The binder covered a largely helical face of a DUF1642 domain-containing protein from Homburgvirus. That surface ran from an acidic patch, past a loop bearing exposed tyrosines, to a helix lined with aromatic and aliphatic side chains. All structures and binding effects described here were predicted from modelled interfaces, and none was measured.

Target sequence: MKHKVGDRVELIWYEVIREVIIVEELPKGEYVVEFVHDGERETIHEAGIMETGTITKLASEELVKLPTYMEDWLEFGDRQGYDLVDLFNYYNSNMSKEVEGWILNSETNQYKLAMAWLCGYVVEEEEL

Starting binder: MRRRFRRRPFNRKRFAEMFSKMPEEHKEFFKKFGELLEELEEAIKKNKHLSPEDKESILKELKEIIKFLKNQ

Here is the predicted structure of the unmutated complex.
């Protein structure tokens, strides 16, 4: 359960980012959402929902933060000479179930992994 | 600390071979992934902190991947 009625979130809808409001919570991770621009309602699985501001963060060049096992995956891919699509290839890969689950859990995570590979990521540390 | 990887060129030939052997469900993931990459491409274009050289390099790679995925 990641969202509540009244939450304002984003999703990719037919190649366009749309703002929606959660209007009903359904079983098995589904939600009825209402599109801000036209008031239409749709049923959407939580995996297709992004937190408000995710795209704005990516556009602002803020580096993403990843769980340690995803950092390990990136380093493994770098050592193996992977390209971007290799990082997402869970078919016949050396990808752990934990990595696969994280990638498939949401489109936000897929954006984060792609951004980390292309632009870099931040490891938490104290001020210099 | 910021960590960055060297950008790896997309290997069209290798991926095309792998893609042709994938089950249809996995092919569908990558077709949807192409749509996600189009949105990422727009975010990169609008990014105000990347240098023009970085944007150009990243966008060239993304365009090659997107073109491949959409020409299935």
């Amino acid at each position: 359960m990641k969202h509540k009625v009244g939450d304002r979130v984003e999703l990719i809808w037919y190649e366009v980012i749309r703002e929606v409001i959660i209007v009903e919570e359904l079983p098995k991770g589904e939600y009825v959402v209402e599109f801000v621009h036209d008031g239409e309602r749709e049923t959407i699985h939580e995996a297709g929902i992004m937190e408000t501001g995710t795209i704005t963060k990516l556009a602002s060049e803020e580096l993403v933060k990843l769980p340690t096992y995803m950092e390990d995956w990136l380093e493994f891919g770098d050592r193996q000479g992977y390209d971007l699509v290799d990082l997402f290839n869970y078919y016949n890969s050396n990808m752990s179930k934990e990595v696969e689950g994280w990638i498939l859990n949401s489109e936000t995570n897929q954006y984060k992994l792609a951004m980390a590979w292309l632009c870099g990521y931040v490891v938490e540390e104290e001020e210099l | 600390m910021r960590r960055r990887f060297r950008r790896r060129p997309f290997n069209r030939k290798r991926f095309a071979e792998m893609f042709s052997k994938m089950p249809e469900e996995h092919k569908e993931f990558f077709k949807k992934f192409g749509e996600l990459l189009e949105e990422l491409e727009e975010a990169i274009k609008k990014n105000k902190h990347l240098s023009p050289e970085d944007k150009e390099s990243i966008l060239k790679e993304l365009k090659e991947i997107i073109k491949f995925l959409k020409n299935q």

The binder began with an arginine-rich tail lying along target Y121 and V123, followed by three helices, the second of which stretched from target Y91 to M115. Each step mutated the best design so far, which I call the reference.

The first step was L40D, in helix 2, where the leucine packed against target Y111 and M115. The variant was predicted to bind far worse. It could not be placed on the target with any confidence, presumably because a carboxylate pays heavily to shed its water against nonpolar side chains.

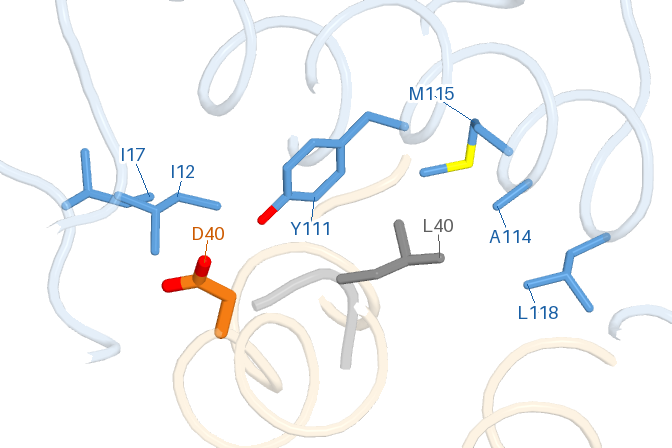
L40D laid onto the earlier pose near target Y111, A114, M115 and L118, with the old side chain gray, the new one orange and target residues blue. Throughout, dashed lines are the polar contacts of just the one model drawn; the text goes by what most predictions agree on, which may be fewer bonds.

Next came F10A/L36H/L40M. F10 had rested on target V85, L36 on E107, Q110 and Y111, and L40 on Y111 and M115. This yielded a binder predicted to grip less firmly than the reference. A10 only grazed target D83, H36 hydrogen-bonded to Y111 and touched I12 but left E107 and Q110, and M40 added A114. Lost hydrophobic packing could explain the decline, though no single mutation could be blamed.

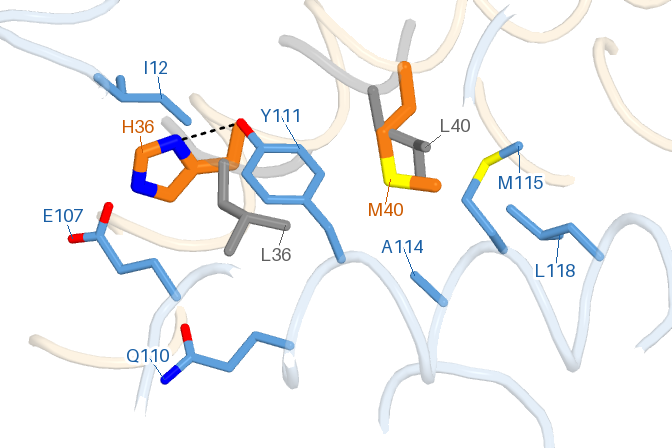
L36H and L40M beside target I12, E107, Q110, Y111, A114 and M115.

M1F/P9G/L50S altered three loop positions. M1 had made a backbone hydrogen bond with target V123, P9 had brushed D83, and L50 had bonded to E61 through its backbone while packing on E61 and C119. The modelled interface was about as good as before, and the reference stayed. All three new residues made little or no contact, suggesting that these loop interactions contributed little.

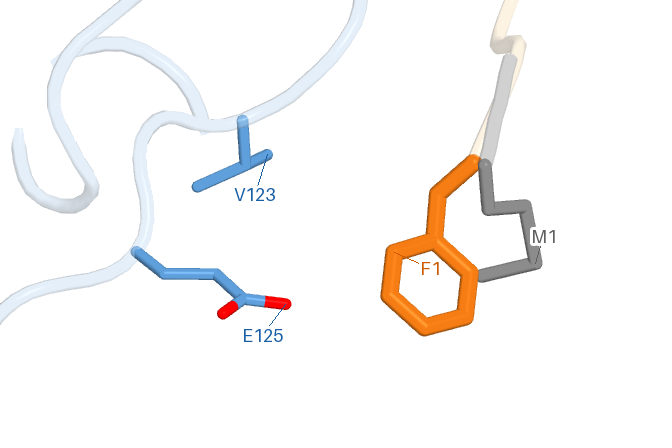
M1F near target V123 and E125.

R3N replaced a tail arginine that formed a salt bridge with target E75, paired its backbone with Y121 and lay against Y121 and V123. The variant was expected to bind about equally, and was not kept. N3 scarcely reached target G120 and Y121, and binder M1 lost its bond to V123. An exposed ion pair competes with water, which may be why this one seemed dispensable.

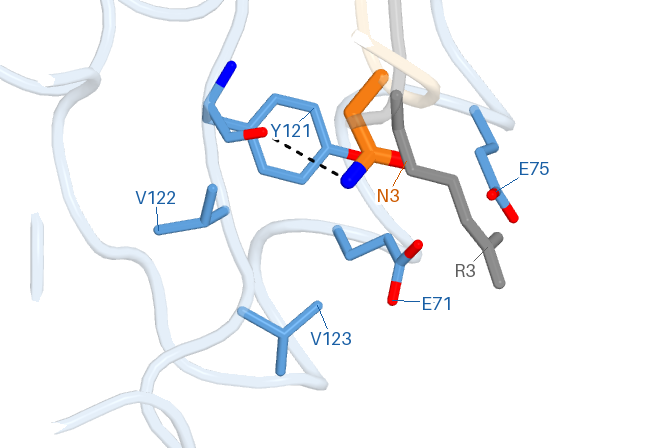
R3N with target E71, E75, Y121 and V123.

M1S changed only the first residue, whose backbone was bonded to target V123. The resulting binder was predicted to hold on more firmly and became the reference. Serine kept that bond, while binder R7 gained one to the backbone of target L118 and R3 slipped off V123. The tail may have settled differently, but the contacts offered no clear explanation.

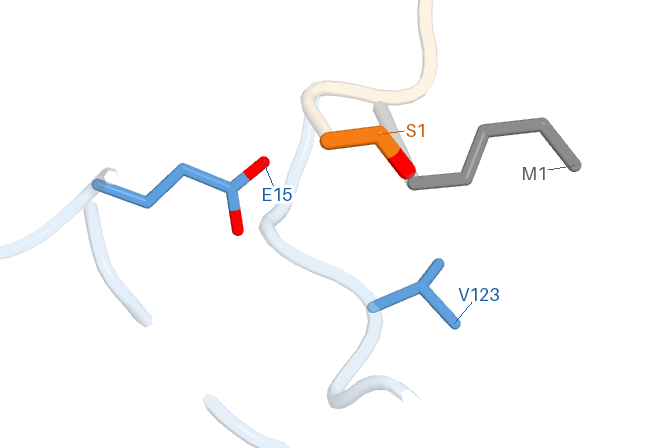
M1S near target E15 and V123, with the old binder laid onto the new pose.

F30I took an aromatic ring in helix 2 that packed against target V85, F88 and N89 and substituted a branched aliphatic. Its computed interface was worse than the reference's. Isoleucine reached only V85, the pose shifted, and binder F10 and I65 both lost V85. The site seemed to need the reach and flat face of a ring.

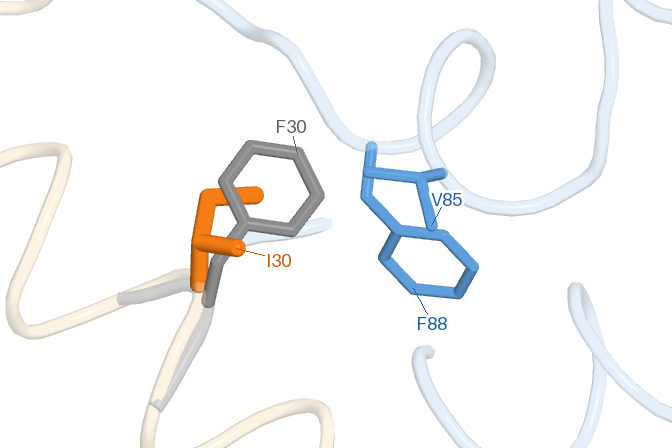
F30I against target V85 and F88, with the old binder laid onto the new pose.

S1M/M18D/K46E restored the methionine at the position bonded to target V123, and changed M18, which skimmed D86 and N89, and K46, which skimmed I55. The variant was predicted to bind about as well as the reference, which was retained. M1 kept the backbone bond, D18 hydrogen-bonded to target N89 and touched Y91, and E46 had no lasting partner. The new contacts may have offset the loss of serine, or all three effects may have been small.

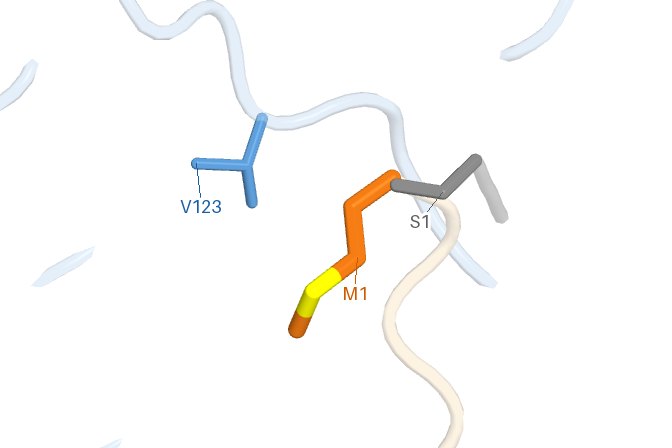
S1M beside target V123, with the old binder laid onto the new pose.

F33Y added a hydroxyl to a helix 2 ring seated against target L84 and F88. This gave a binder expected to grip far less firmly. Tyrosine kept F88, lost L84 and found no hydrogen bond on the target. I would infer a snug, nonpolar pocket with neither room nor a partner for the extra oxygen.

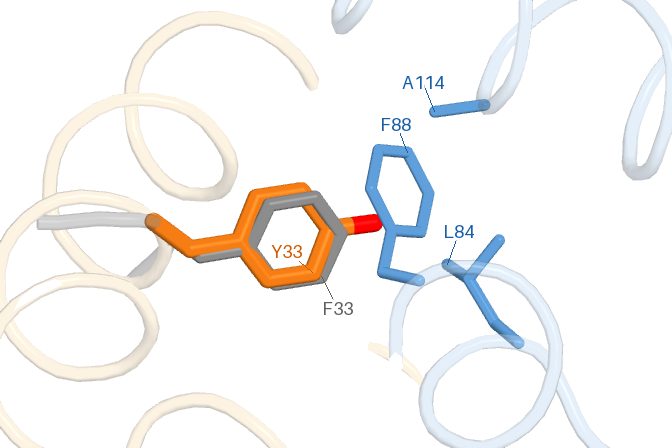
F33Y among target L84, F88 and A114, with the old binder laid onto the new pose.

H26Q, near the start of helix 2, replaced a histidine lying against target N89, Y90 and Y91. The predicted interface improved, and this design became the reference. Glutamine preserved the packing on both tyrosines and hydrogen-bonded to N89. Its flexible amide probably met that polar partner more easily than the rigid imidazole could.

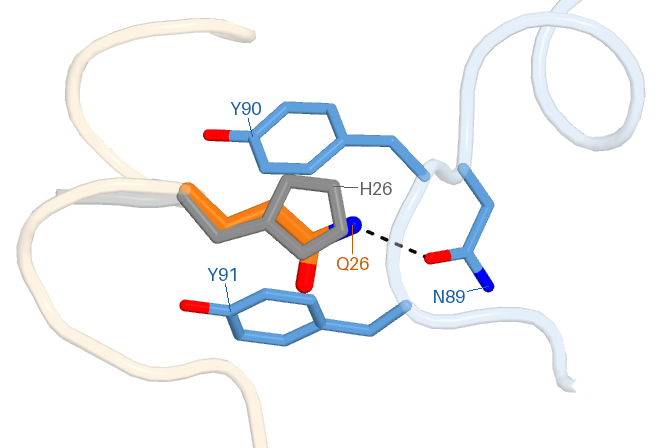
H26Q with target N89, Y90 and Y91, the old binder laid onto the new pose.

P23R changed the proline just before helix 2, which sat on target Y91. The variant was predicted to bind worse. Arginine still packed on Y91, so the local contacts did not explain the result, although binder R3 lost a distant salt bridge to target D78. Proline's rigidity may have helped to shape the turn.

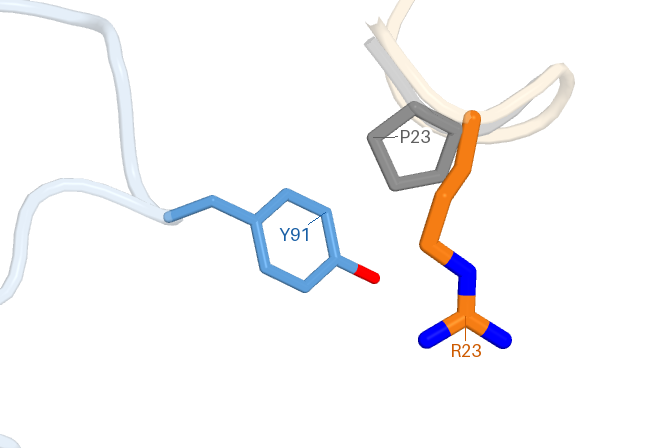
P23R beside target Y91, with the old binder laid onto the new pose.

F29Y modified a ring surrounded by target F88, Y90, L104 and Q110. It produced a binder with a weaker predicted grip than the reference. All four contacts survived, but the hydroxyl made no hydrogen bond to the target, so the likely cost was partly burying an unpaired polar group.

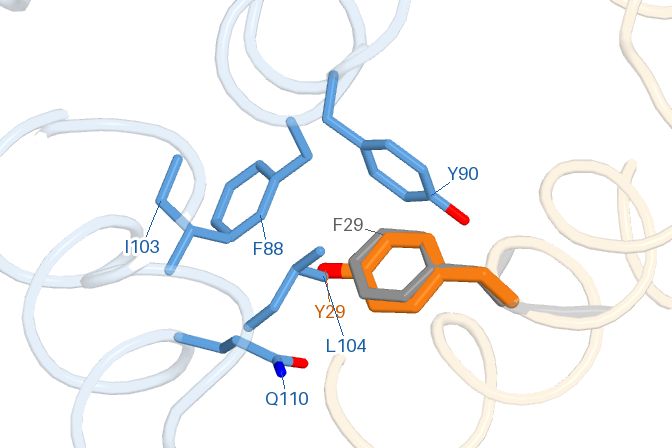
F29Y among target F88, Y90, I103, L104 and Q110.

R14H/M18R/L36F touched two helices. R14 had formed salt bridges with target D83 and D86, M18 had grazed D86 and N89, and L36 had packed on Q110 and Y111. The modelled interface was far worse. H14 barely reached D86, R18 took over the bridge to it, and F36 added A114. Losing an arginine that spanned both aspartates was a plausible cause, though this step could not separate the three mutations.

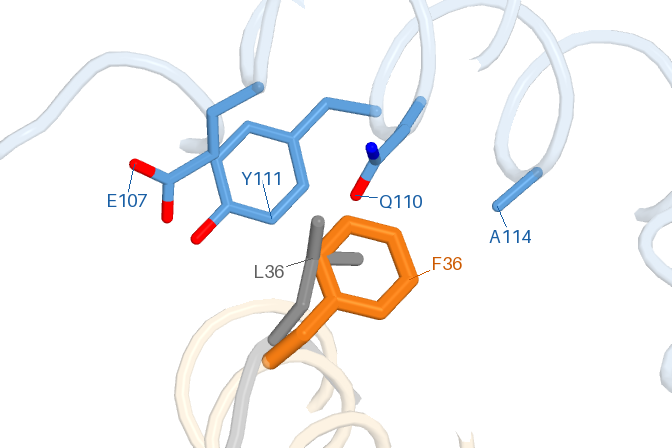
L36F beside target E107, Q110, Y111 and A114.

I44K, late in helix 2, replaced an isoleucine in light contact with target M115 and C119. The variant was expected to bind much worse. Lysine actually packed more closely on both residues, but it brought a charge to a nonpolar patch with no salt bridge to compensate, and it may also have disturbed the binder's own core.

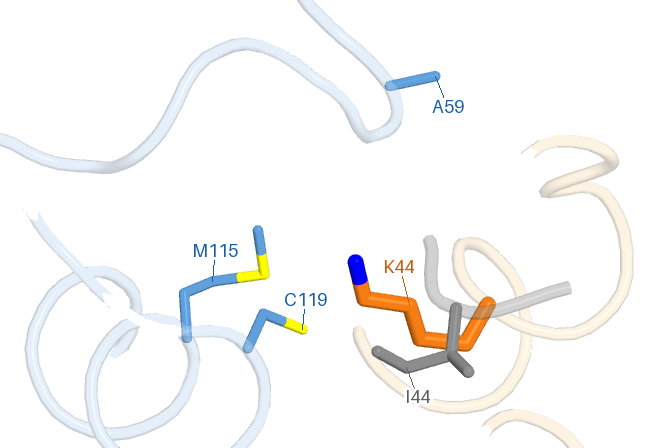
I44K near target A59, M115 and C119, with the old binder laid onto the new pose.

R4T shortened a tail residue that only brushed target C119 and G120. The binder was predicted to grip just as firmly, and the reference stood. Threonine brushed the same pair, and binder R2 picked up a bond to the C119 backbone. The side chain at position 4 apparently mattered little.

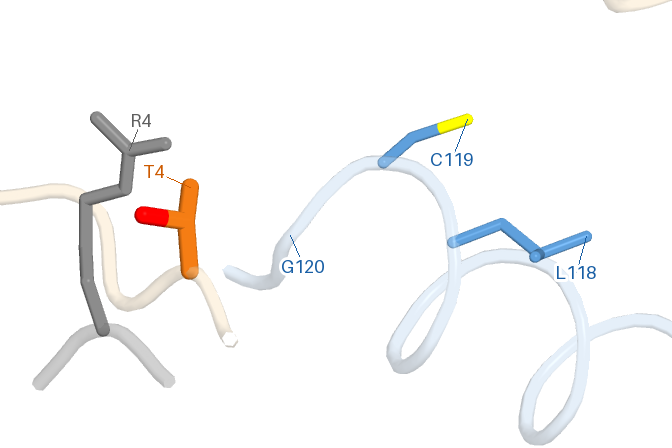
R4T near target L118, C119 and G120.

L36F was then made alone, again replacing the leucine on target Q110 and Y111. Its computed interface was worse than the reference's. The ring added target I55, E107 and A114, but binder R7 and L40 lost L118, and F30 lost V85. The extra bulk may have levered other residues away. Since the triple mutant had fallen further, R14H or M18R probably carried an additional cost.

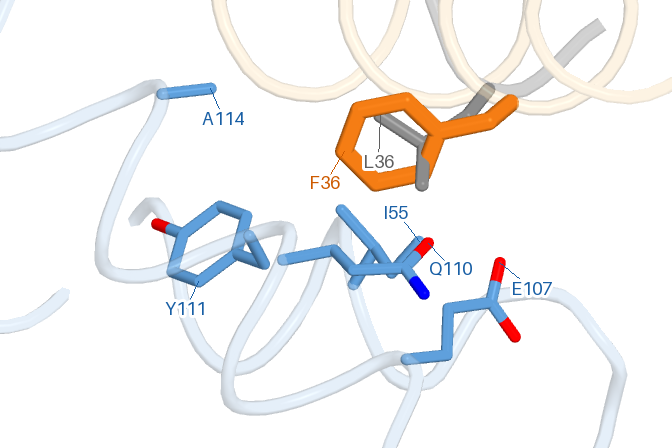
L36F with target I55, E107, Q110, Y111 and A114.

In F10M/E25R/L37Q, F10 had packed on target V85, while E25 had lightly touched Y90 and Y91, and L37 had just reached L84. The variant's predicted binding was far weaker. The pose shifted, M10 and Q37 held no steady contact, and R25 merely grazed target L104. Stripping hydrophobic cover from L84 and V85 seemed a likely cause, although the three effects could not be disentangled.

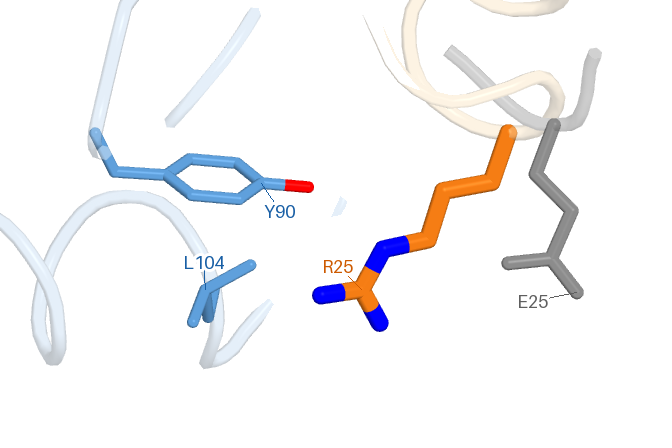
E25R near target Y90 and L104, with the old binder laid onto the new pose.

A43M lengthened a helix 2 residue that scarcely met target Y111. The predicted grip was about the same, and the mutation was not carried forward. Methionine packed against target I55, L58, A59 and Y111, while binder R7 and L40 came off L118. Contact gained at the rim may simply have balanced contact lost elsewhere.

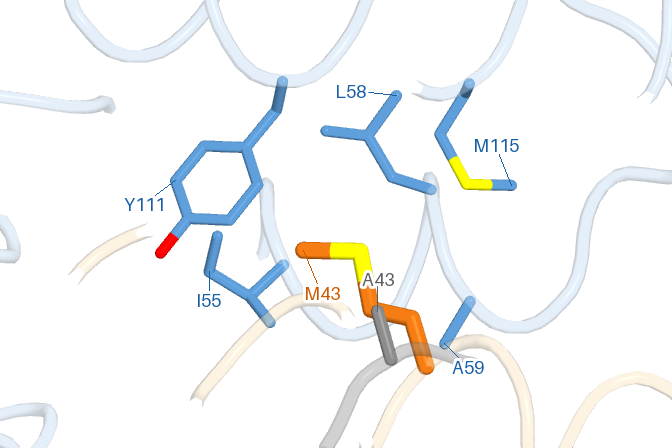
A43M among target I55, L58, A59, Y111 and M115.

R2V replaced a tail arginine resting on target L63. The modelled interface was about equal to that of the reference, which stayed in place. Valine also rested on L63, suggesting that this contact needed some aliphatic surface and no charge.

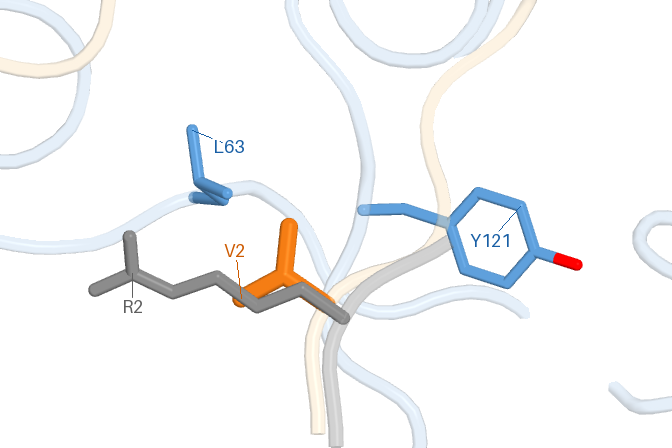
R2V beside target L63 and Y121.

R7P/F30Y/L40V combined a tail mutation with two in helix 2. R7 had packed on target W117 and L118, F30 on V85 and F88, and L40 on Y111, M115 and L118. The variant was predicted to bind better, and became the reference. P7 left the target, while Y30 kept its packing and hydrogen-bonded to the backbone at V85 and N89. V40 retained Y111 and M115, and binder A43 and I44 closed onto M115. A well-paired hydroxyl and a closer-seated helix were both plausible reasons, but none of the mutations was tested alone.

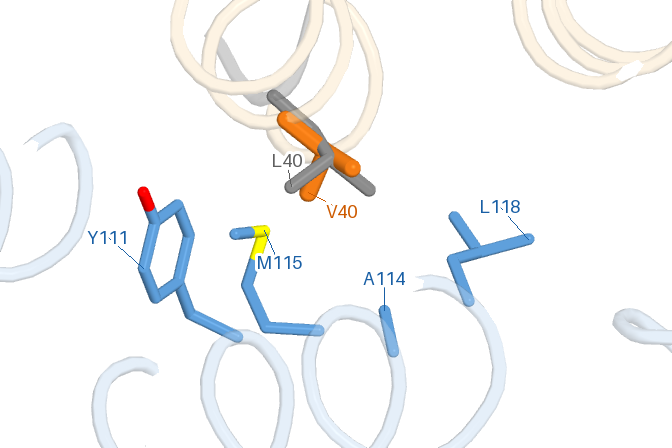
L40V with target Y111, A114, M115 and L118.

That design was the best overall. It carried M1S/R7P/H26Q/F30Y/L40V, had a confidently modelled interface, and was predicted to bind far better than the starting binder.

Final binder: SRRRFRPRPFNRKRFAEMFSKMPEEQKEFYKKFGELLEEVEEAIKKNKHLSPEDKESILKELKEIIKFLKNQ

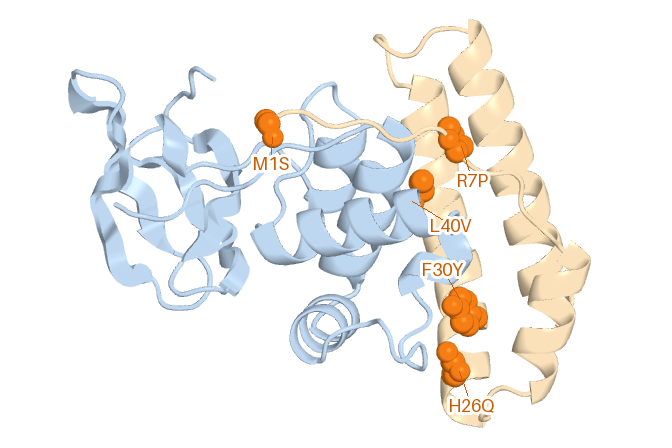
The whole final complex, with the target pale blue, the binder pale orange and the side chains that differ from the start as orange spheres.

Taken together, the predictions favored a binder whose second helix laid a well-fitted hydrophobic stripe across the target. Around target L84, F88 and L104, they preferred phenylalanine to tyrosine at binder positions 29 and 33. Position 30 did better with a ring than with isoleucine, and accommodated tyrosine, whose hydroxyl could reach the target backbone. Along target Y111 and M115, they favored moderate aliphatics: leucine at 36, leucine or valine at 40 and isoleucine at 44. At the tyrosine loop, they preferred proline at 23 against target Y91 and glutamine at 26 to pair with N89.

Binder F10 on target V85 and R14 across D83 and D86 looked worth keeping, though both were changed only alongside other residues. Tail positions 2 to 4 tolerated substitution, and serine was modestly supported at position 1. What the predictions argued for avoiding was charge at 40 or 44, an unpaired hydroxyl at 29 or 33, and extra bulk at 36, even when the new side chain touched more of the target.